# Nanobody mutations against a bacterial peptidase A2 domain

An arginine on a helix stood out among the strands and loops of this site on the target, a bacterial peptidase A2 domain-containing protein.

Target sequence: MPCLSGRFDPAIGPLLNVAVLPLGTITPAGLTVSSITTFPALLDTGATMTCISPSIASSLALRPIGMRTMVSATHSTPVNTYLVDLILPFGQAGFTMAGKEVMEFAAAPGSPYQMLVGRDIICRGTLALSFDGHYTFSL

Starting nanobody: QLQLVESGGGLVQAGGSLRLSCTASGSADYMGWFRQGPGKEREFVAYINVGSGSTYYADSVKGRFTISRDNAKNTLYLQMNSLKSEDTAVYYCAAVNEDVLPSYVWGKGTRVTVSS

Computed backbone of the complex, before any changes:
Amino acid sequence: MPCLSGRFDPAIGPLLNVAVLPLGTITPAGLTVSSITTFPALLDTGATMTCISPSIASSLALRPIGMRTMVSATHSTPVNTYLVDLILPFGQAGFTMAGKEVMEFAAAPGSPYQMLVGRDIICRGTLALSFDGHYTFSL
Amino acid sequence: QLQLVESGGGLVQAGGSLRLSCTASGSADYMGWFRQGPGKEREFVAYINVGSGSTYYADSVKGRFTISRDNAKNTLYLQMNSLKSEDTAVYYCAAVNEDVLPSYVWGKGTRVTVSS
């Protein structure tokens, strides 16, 4: 039963480093790539679907597989979607989520995160946020 | 626990057709096909979300390949039409059951050779 815990800034929320990989990178023989890049991700119960910034998509040379509608304050915008492999930082081996569809979202310049981990992942487990700035996340 | 057995690979002439099958021994939330050509990295071919039925294809195979699933047989198919020499590869079935272990389960692969 994998579990993460740590501290978070209440003004931002809990952050964790997630490996984002092109689809099919994880194999029984190991990774098909020579290096792994991780990105800071917000655990975001307000996000229905896990999202990545355009900078992540471009840095990994991801090709869109489709589009979905993202709702903003006064209107909706079509955004790209991508199919990726994810590794969440549970323990030494990590917790893999293969073949995840993720949406593109616009991260502000200088944002402490480039990625949102949404309810499509969070609701498979438990996320607890405490008044004293501690969190736990188990899957 | 979950095991995948591919079949249907073989030698086929360019322009021909071939259907790959992958039988799963258990439940999967996602299933897909990947391939690795000679001297190339493994690449995505097609994917199906078993629950929603949504299908996705790599640009290089769109319009030529069709992924489908027979729920009663717990079998994934890849119908490959208008085959080209660049489709020559070992084709791998992959599956994920998010409720058990979300890592990939991979088949051993089935070889497809397209000759001119």

All structures and binding effects here were a model's predictions, presumably sensible but never measured. Residues are numbered sequentially along each chain, without an antibody scheme. Each variant introduced two mutations into the parent sequence, meaning the best nanobody up to that point.

## 1. E98Y and P102L

E98Y with P102L seemed not to matter for predicted binding. The starting nanobody had no reliable placement on the target. In the variant, binder Y98 lay against target K100 and hydrogen-bonded to the backbone of target G99 and K100, while its own backbone bonded to target R124. Binder L102 found no lasting partner. The new contacts brought no clear gain, so the parent sequence stayed.

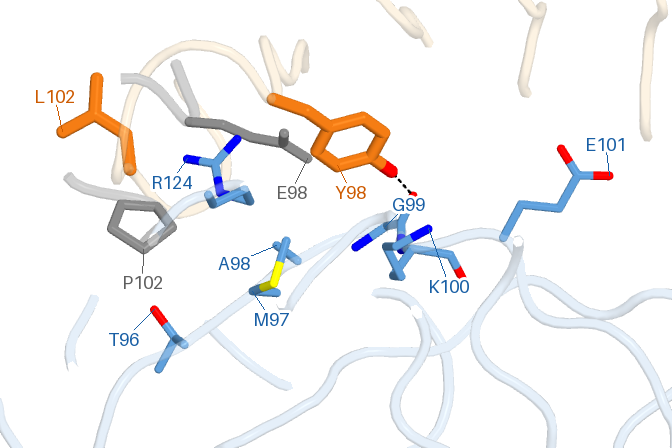
E98Y and P102L near target G99, K100 and R124, with old side chains gray, new ones orange and target residues blue. Each close-up shows one of several predicted models, with close polar atoms joined by dashes; the text counts only contacts that most of the models share.

## 2. D99S and L101S

Upon mutation to D99S and L101S, the complex was predicted to form less readily. Small polar serines replaced an acid and a hydrophobic side chain. Neither parent nor variant docked convincingly, so contacts could not explain the decline.

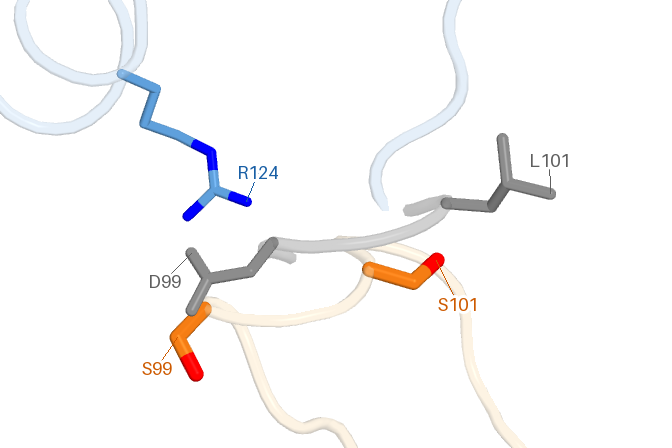
D99S and L101S near target R124.

## 3. Y30F and V96Y

In silico, the affinity of the Y30F and V96Y variant declined relative to the parent sequence. One position lost a hydroxyl and the other gained a bulky ring, but the binding geometry remained unresolved.

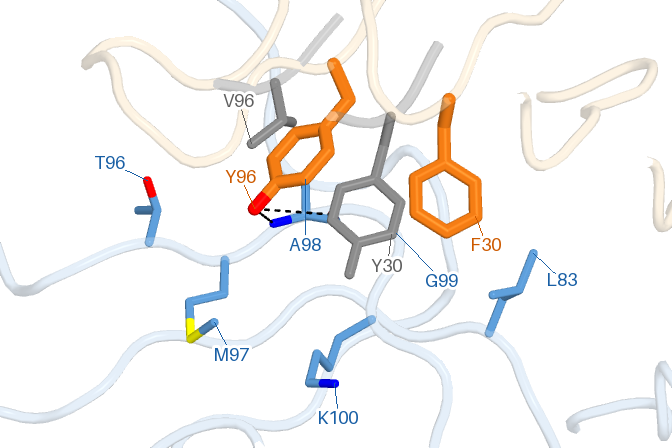
Y30F and V96Y with target L83 and T96 through K100.

## 4. L101S and Y104L

Owing to L101S and Y104L, the modelled complex weakened. Both side chains became smaller, possibly leaving less surface to bury, though there was no dependable pose to check this against.

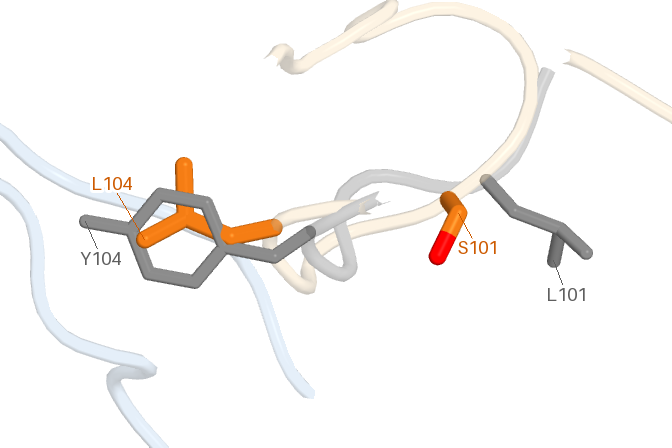
L101S and Y104L, with no target residue near enough to draw.

## 5. Y47K and P102R

Y47K with P102R seemed to hurt predicted binding. Two flexible, positively charged side chains replaced an aromatic ring and a rigid proline. The nanobody again lacked a clear placement, leaving the cause open.

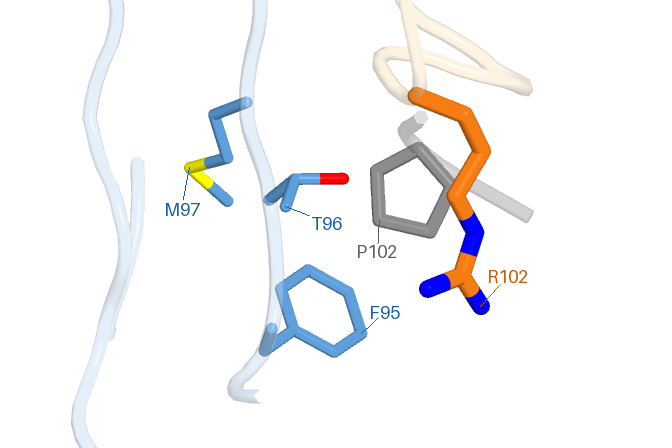
P102R beside target F95, T96 and M97.

## 6. L101S and S103L

With L101S and S103L, the complex was expected to form less readily. Effectively moving a leucine two places along the binder's third loop produced no defined interface. The starting nanobody remained the parent sequence.

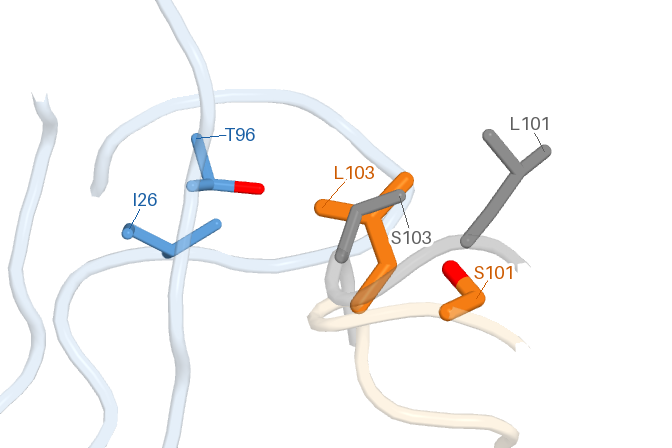
L101S and S103L with target I26 and T96.

## 7. Y56V and Y104L

The computed affinity of the Y56V and Y104L variant improved greatly over the parent sequence. The nanobody now took a definite position, with binder V56 against target R63 and I65, and binder L104 against target A98.

Compact aliphatic groups may have fitted these surfaces better than tyrosines, since even arginine offers a nonpolar stem to lean on. Neither mutation was tested alone, and Y104L had brought no gain alongside L101S. Both were carried forward.

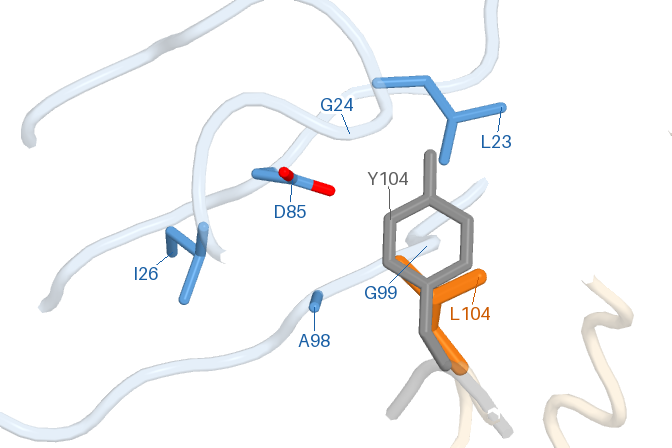
Y104L among target L23, G24, D85 and A98, with the old binder superposed on the new pose.

## 8. E98Y and L104I

E98Y and L104I weakened the modelled complex severely. In the parent, binder E98 had formed a salt bridge with target K100 and hydrogen bonds with target R124 and the backbone of target E101, despite that glutamate's like charge. Binder L104 had rested on target A98.

The variant lost its defined placement and was dropped. Tyrosine cannot form the salt bridge, and isoleucine branches closer to the backbone than leucine, so either change could have disturbed the fit.

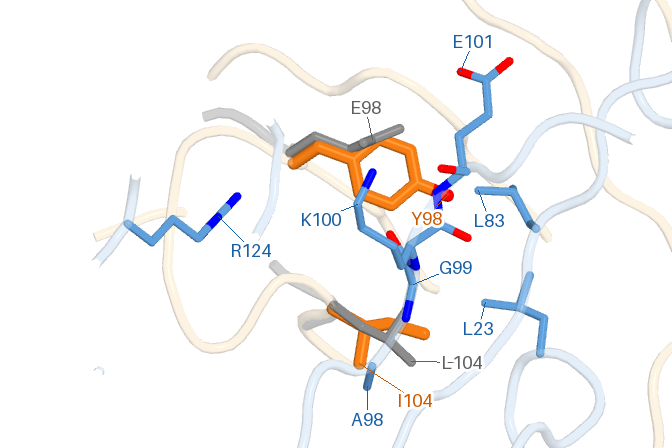
E98Y and L104I overlaid on the earlier pose, near target A98, K100, E101 and R124.

## 9. V56Y and S103E

V56Y with S103E appeared to hurt predicted binding badly. Binder V56 had sat against target R63 and I65, while binder S103 had only grazed target A98 and G99. No reliable pose remained. The restored tyrosine may have been too large, or the glutamate poorly suited to a largely nonpolar stretch of strand.

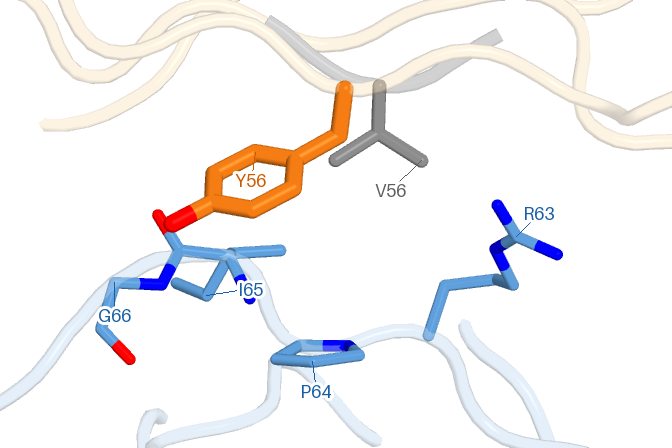
V56Y beside target R63, P64 and I65.

## 10. V56I and S103Y

Upon mutation to V56I and S103Y, the complex was predicted to form more readily. Binder I56 kept the contacts with target R63 and I65, and binder Y103 spread over target M97, G99 and K100, where serine had hardly reached the surface. Binder V96 also gained packing against target L83, as did binder E98 against target K100.

The ring's broader coverage plausibly helped, although isoleucine's extra carbon may have contributed. Both mutations entered the parent sequence.

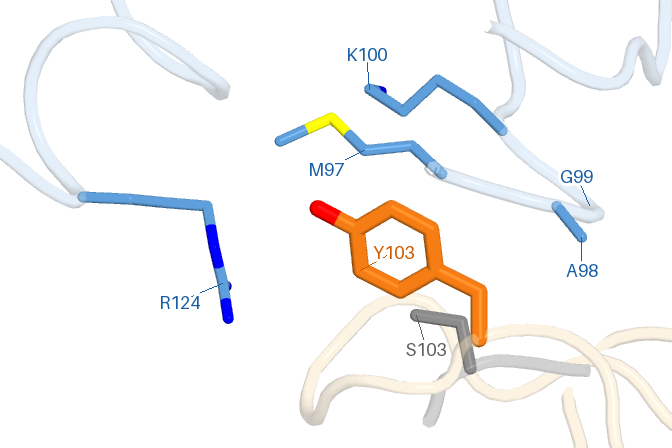
S103Y with target M97 through K100 and R124.

## 11. Y30R and I56Y

In silico, the affinity of the Y30R and I56Y variant fell far below that of the parent sequence. Binder Y30 had covered target I65, L83 and E101, hydrogen-bonding to the last, and binder I56 had met target R63 and I65. The variant could not be placed with confidence. Arginine may have been a poor substitute for the ring, and tyrosine at binder position 56 again coincided with an unresolved interface.

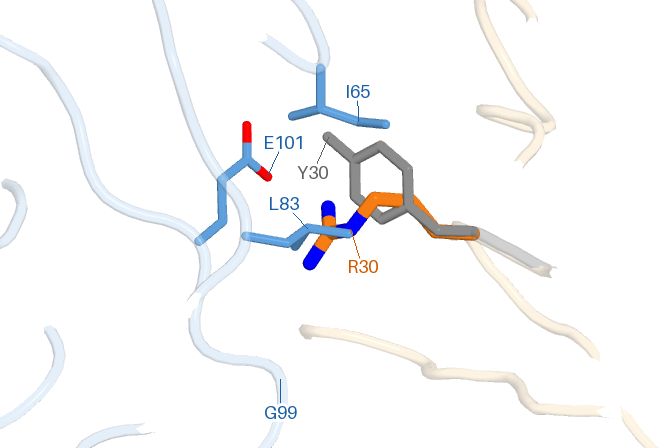
Y30R overlaid on the earlier pose, near target I65, L83 and E101.

## 12. Y30W and L101Y

Owing to Y30W and L101Y, the predicted complex weakened. The nanobody adopted a different pose, in which binder W30 still touched target L83 but traded target I65 and E101 for packing and a hydrogen bond at the backbone of target G99. Binder Y101 made no consistent contact, whereas leucine had lain against target F95 and R124. The larger rings probably did not both fit the earlier arrangement.

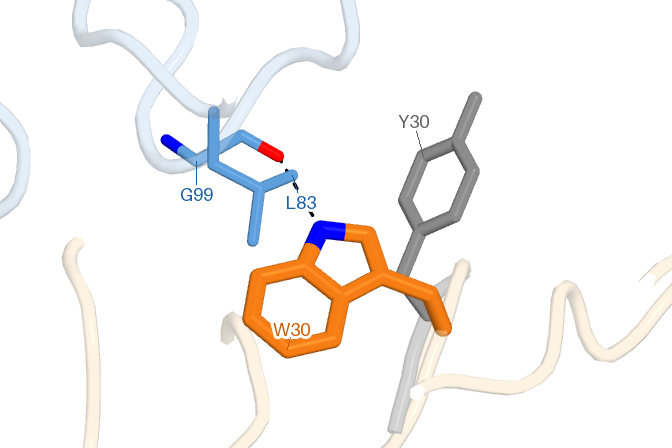
Y30W near target L83 and G99, with the old binder superposed on the new pose.

## 13. I56E and L104D

I56E with L104D seemed very damaging to predicted binding. Binder I56 had contacted target R63 and I65. Binder L104 had nestled against target L23 and A98, sharing a backbone-to-backbone hydrogen bond with the alanine. With acids at both positions, no credible pose survived. Burying charges against nonpolar residues was probably too costly, even with target R63 nearby.

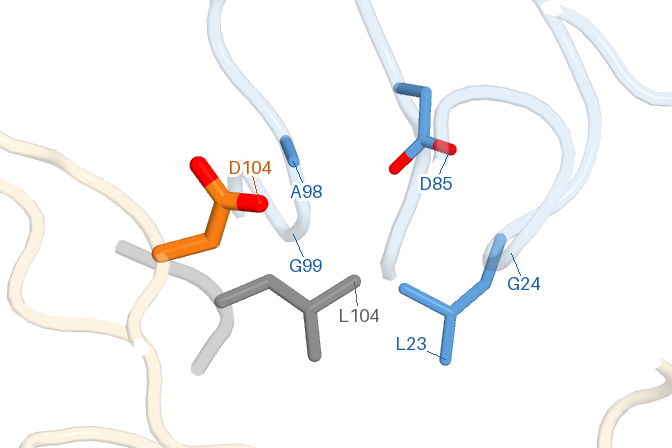
L104D among target L23, D85 and A98.

## 14. Y30W and Y103S

After Y30W and Y103S, the complex was expected to form far less readily. Binder W30 retained only target L83, losing target I65 and E101, and binder S103 merely brushed target A98. Farther away, binder F34, E41 and R42 lost their respective contacts with target G24, T32 and T27. Replacing both tyrosines apparently loosened the wider interface, though their shares could not be separated.

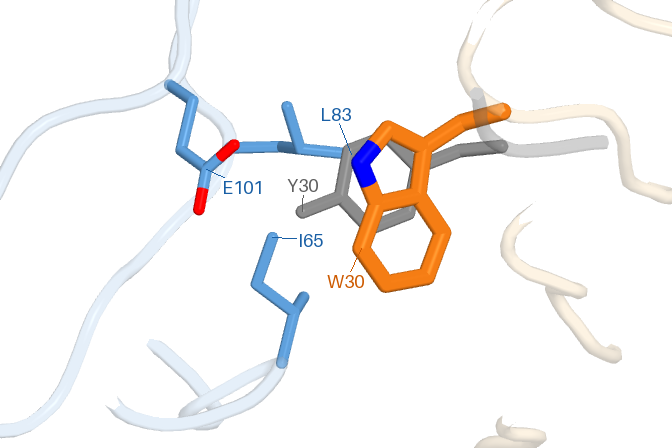
Y30W with target I65, L83 and E101.

## 15. N49M and E98K

The computed affinity of the N49M and E98K variant improved over the parent sequence. Binder M49 settled against target I65, which asparagine had scarcely reached. Binder K98 gave up the salt bridge to target K100 and the hydrogen bond to the backbone of target E101, and lay near the like-charged target R68. Binder Y30 also lost its packing against target E101.

Methionine's hydrophobic contact may have outweighed these losses, but the contacts showed no evident benefit from lysine. Both mutations were carried forward.

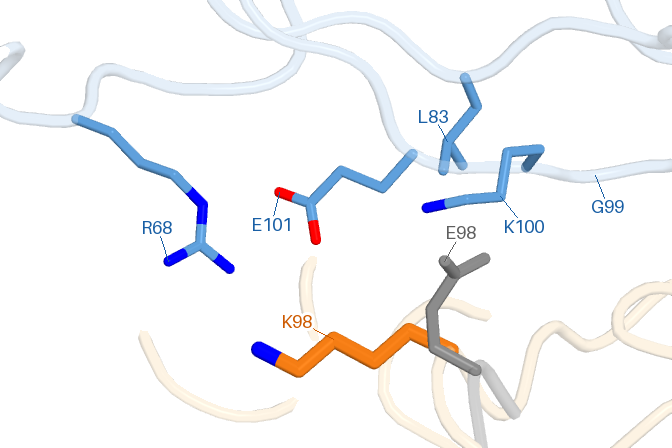
E98K with target R68, K100 and E101.

## 16. I56W and V96Q

With I56W and V96Q, the modelled complex weakened sharply. Binder I56 had fitted against target R63 and I65, and binder V96 against target L83, but the variant had no trustworthy placement. Tryptophan may have been too bulky, as suspected for tyrosine there, and glutamine brought a polar amide to a hydrophobic contact.

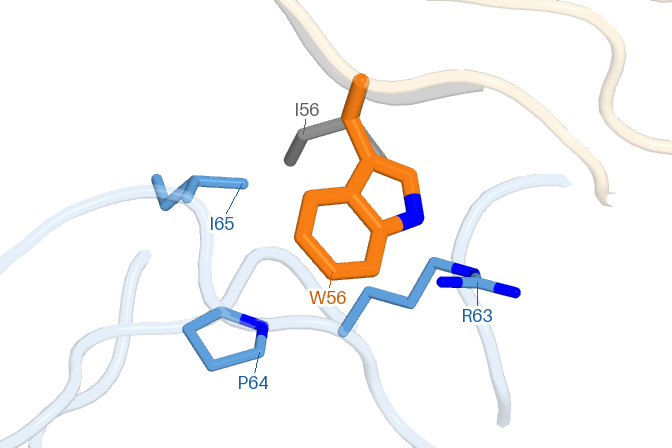
I56W overlaid on the earlier pose, beside target R63, P64 and I65.

## 17. V96L and L101S

V96L with L101S appeared to hurt predicted binding greatly. Binder V96 had touched target L83, and binder L101 had spanned target F95, M97 and R124. The variant no longer docked clearly. Serine was probably too small and polar for that patch, while the longer leucine at binder position 96 may have caused crowding.

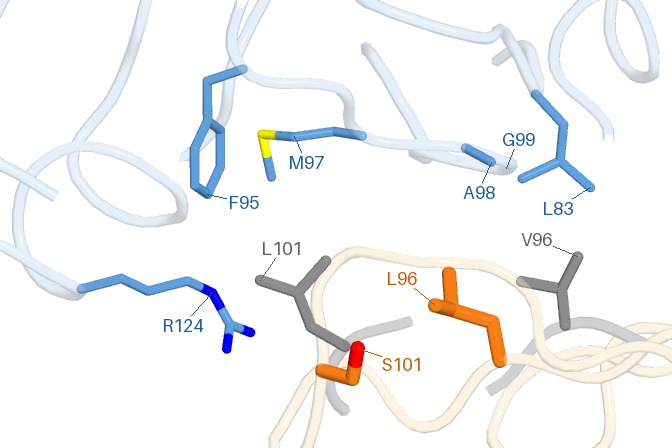
V96L and L101S with target L83, F95, M97 and R124.

## The final design and what the target favored

Variant 15 was the best overall, with predicted binding far better than the start and a confidently modelled interface. It carried N49M, Y56I, E98K, S103Y and Y104L.

Final sequence: QLQLVESGGGLVQAGGSLRLSCTASGSADYMGWFRQGPGKEREFVAYIMVGSGSTIYADSVKGRFTISRDNAKNTLYLQMNSLKSEDTAVYYCAAVNKDVLPYLVWGKGTRVTVSS

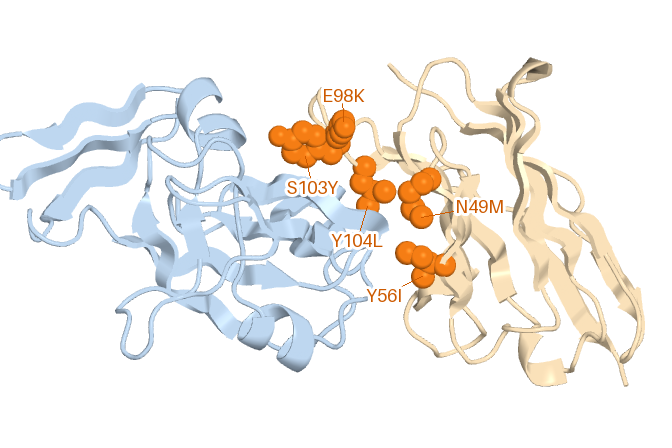
The whole final complex, with the target pale blue, the binder pale orange and side chains that differ from the start as orange spheres.

The predictions favored mostly hydrophobic side chains of closely matched size. On the binder, these were isoleucine or valine at 56 against target R63 and I65, methionine at 49 against target I65, and valine at 96 against target L83. Leucine at binder position 101 covered target F95, M97 and R124, and leucine at 104 covered target L23 and A98.

Tyrosine was favored at binder position 30, where it packed against target I65 and L83 and hydrogen-bonded to target E101, and at 103, across target M97, G99 and K100. Binder F34, E41, R42, Y47 and W106 added contacts along the target loop from L23 to T32. The salt bridge from binder position 98 was dispensable.

Because mutations came in pairs, each preference was an inference. Within that limit, the predictions argued against aromatic rings at binder position 56, tryptophan or arginine at 30, serine or tyrosine at 101, anything larger than valine at 96, and acids at 56, 103 or 104.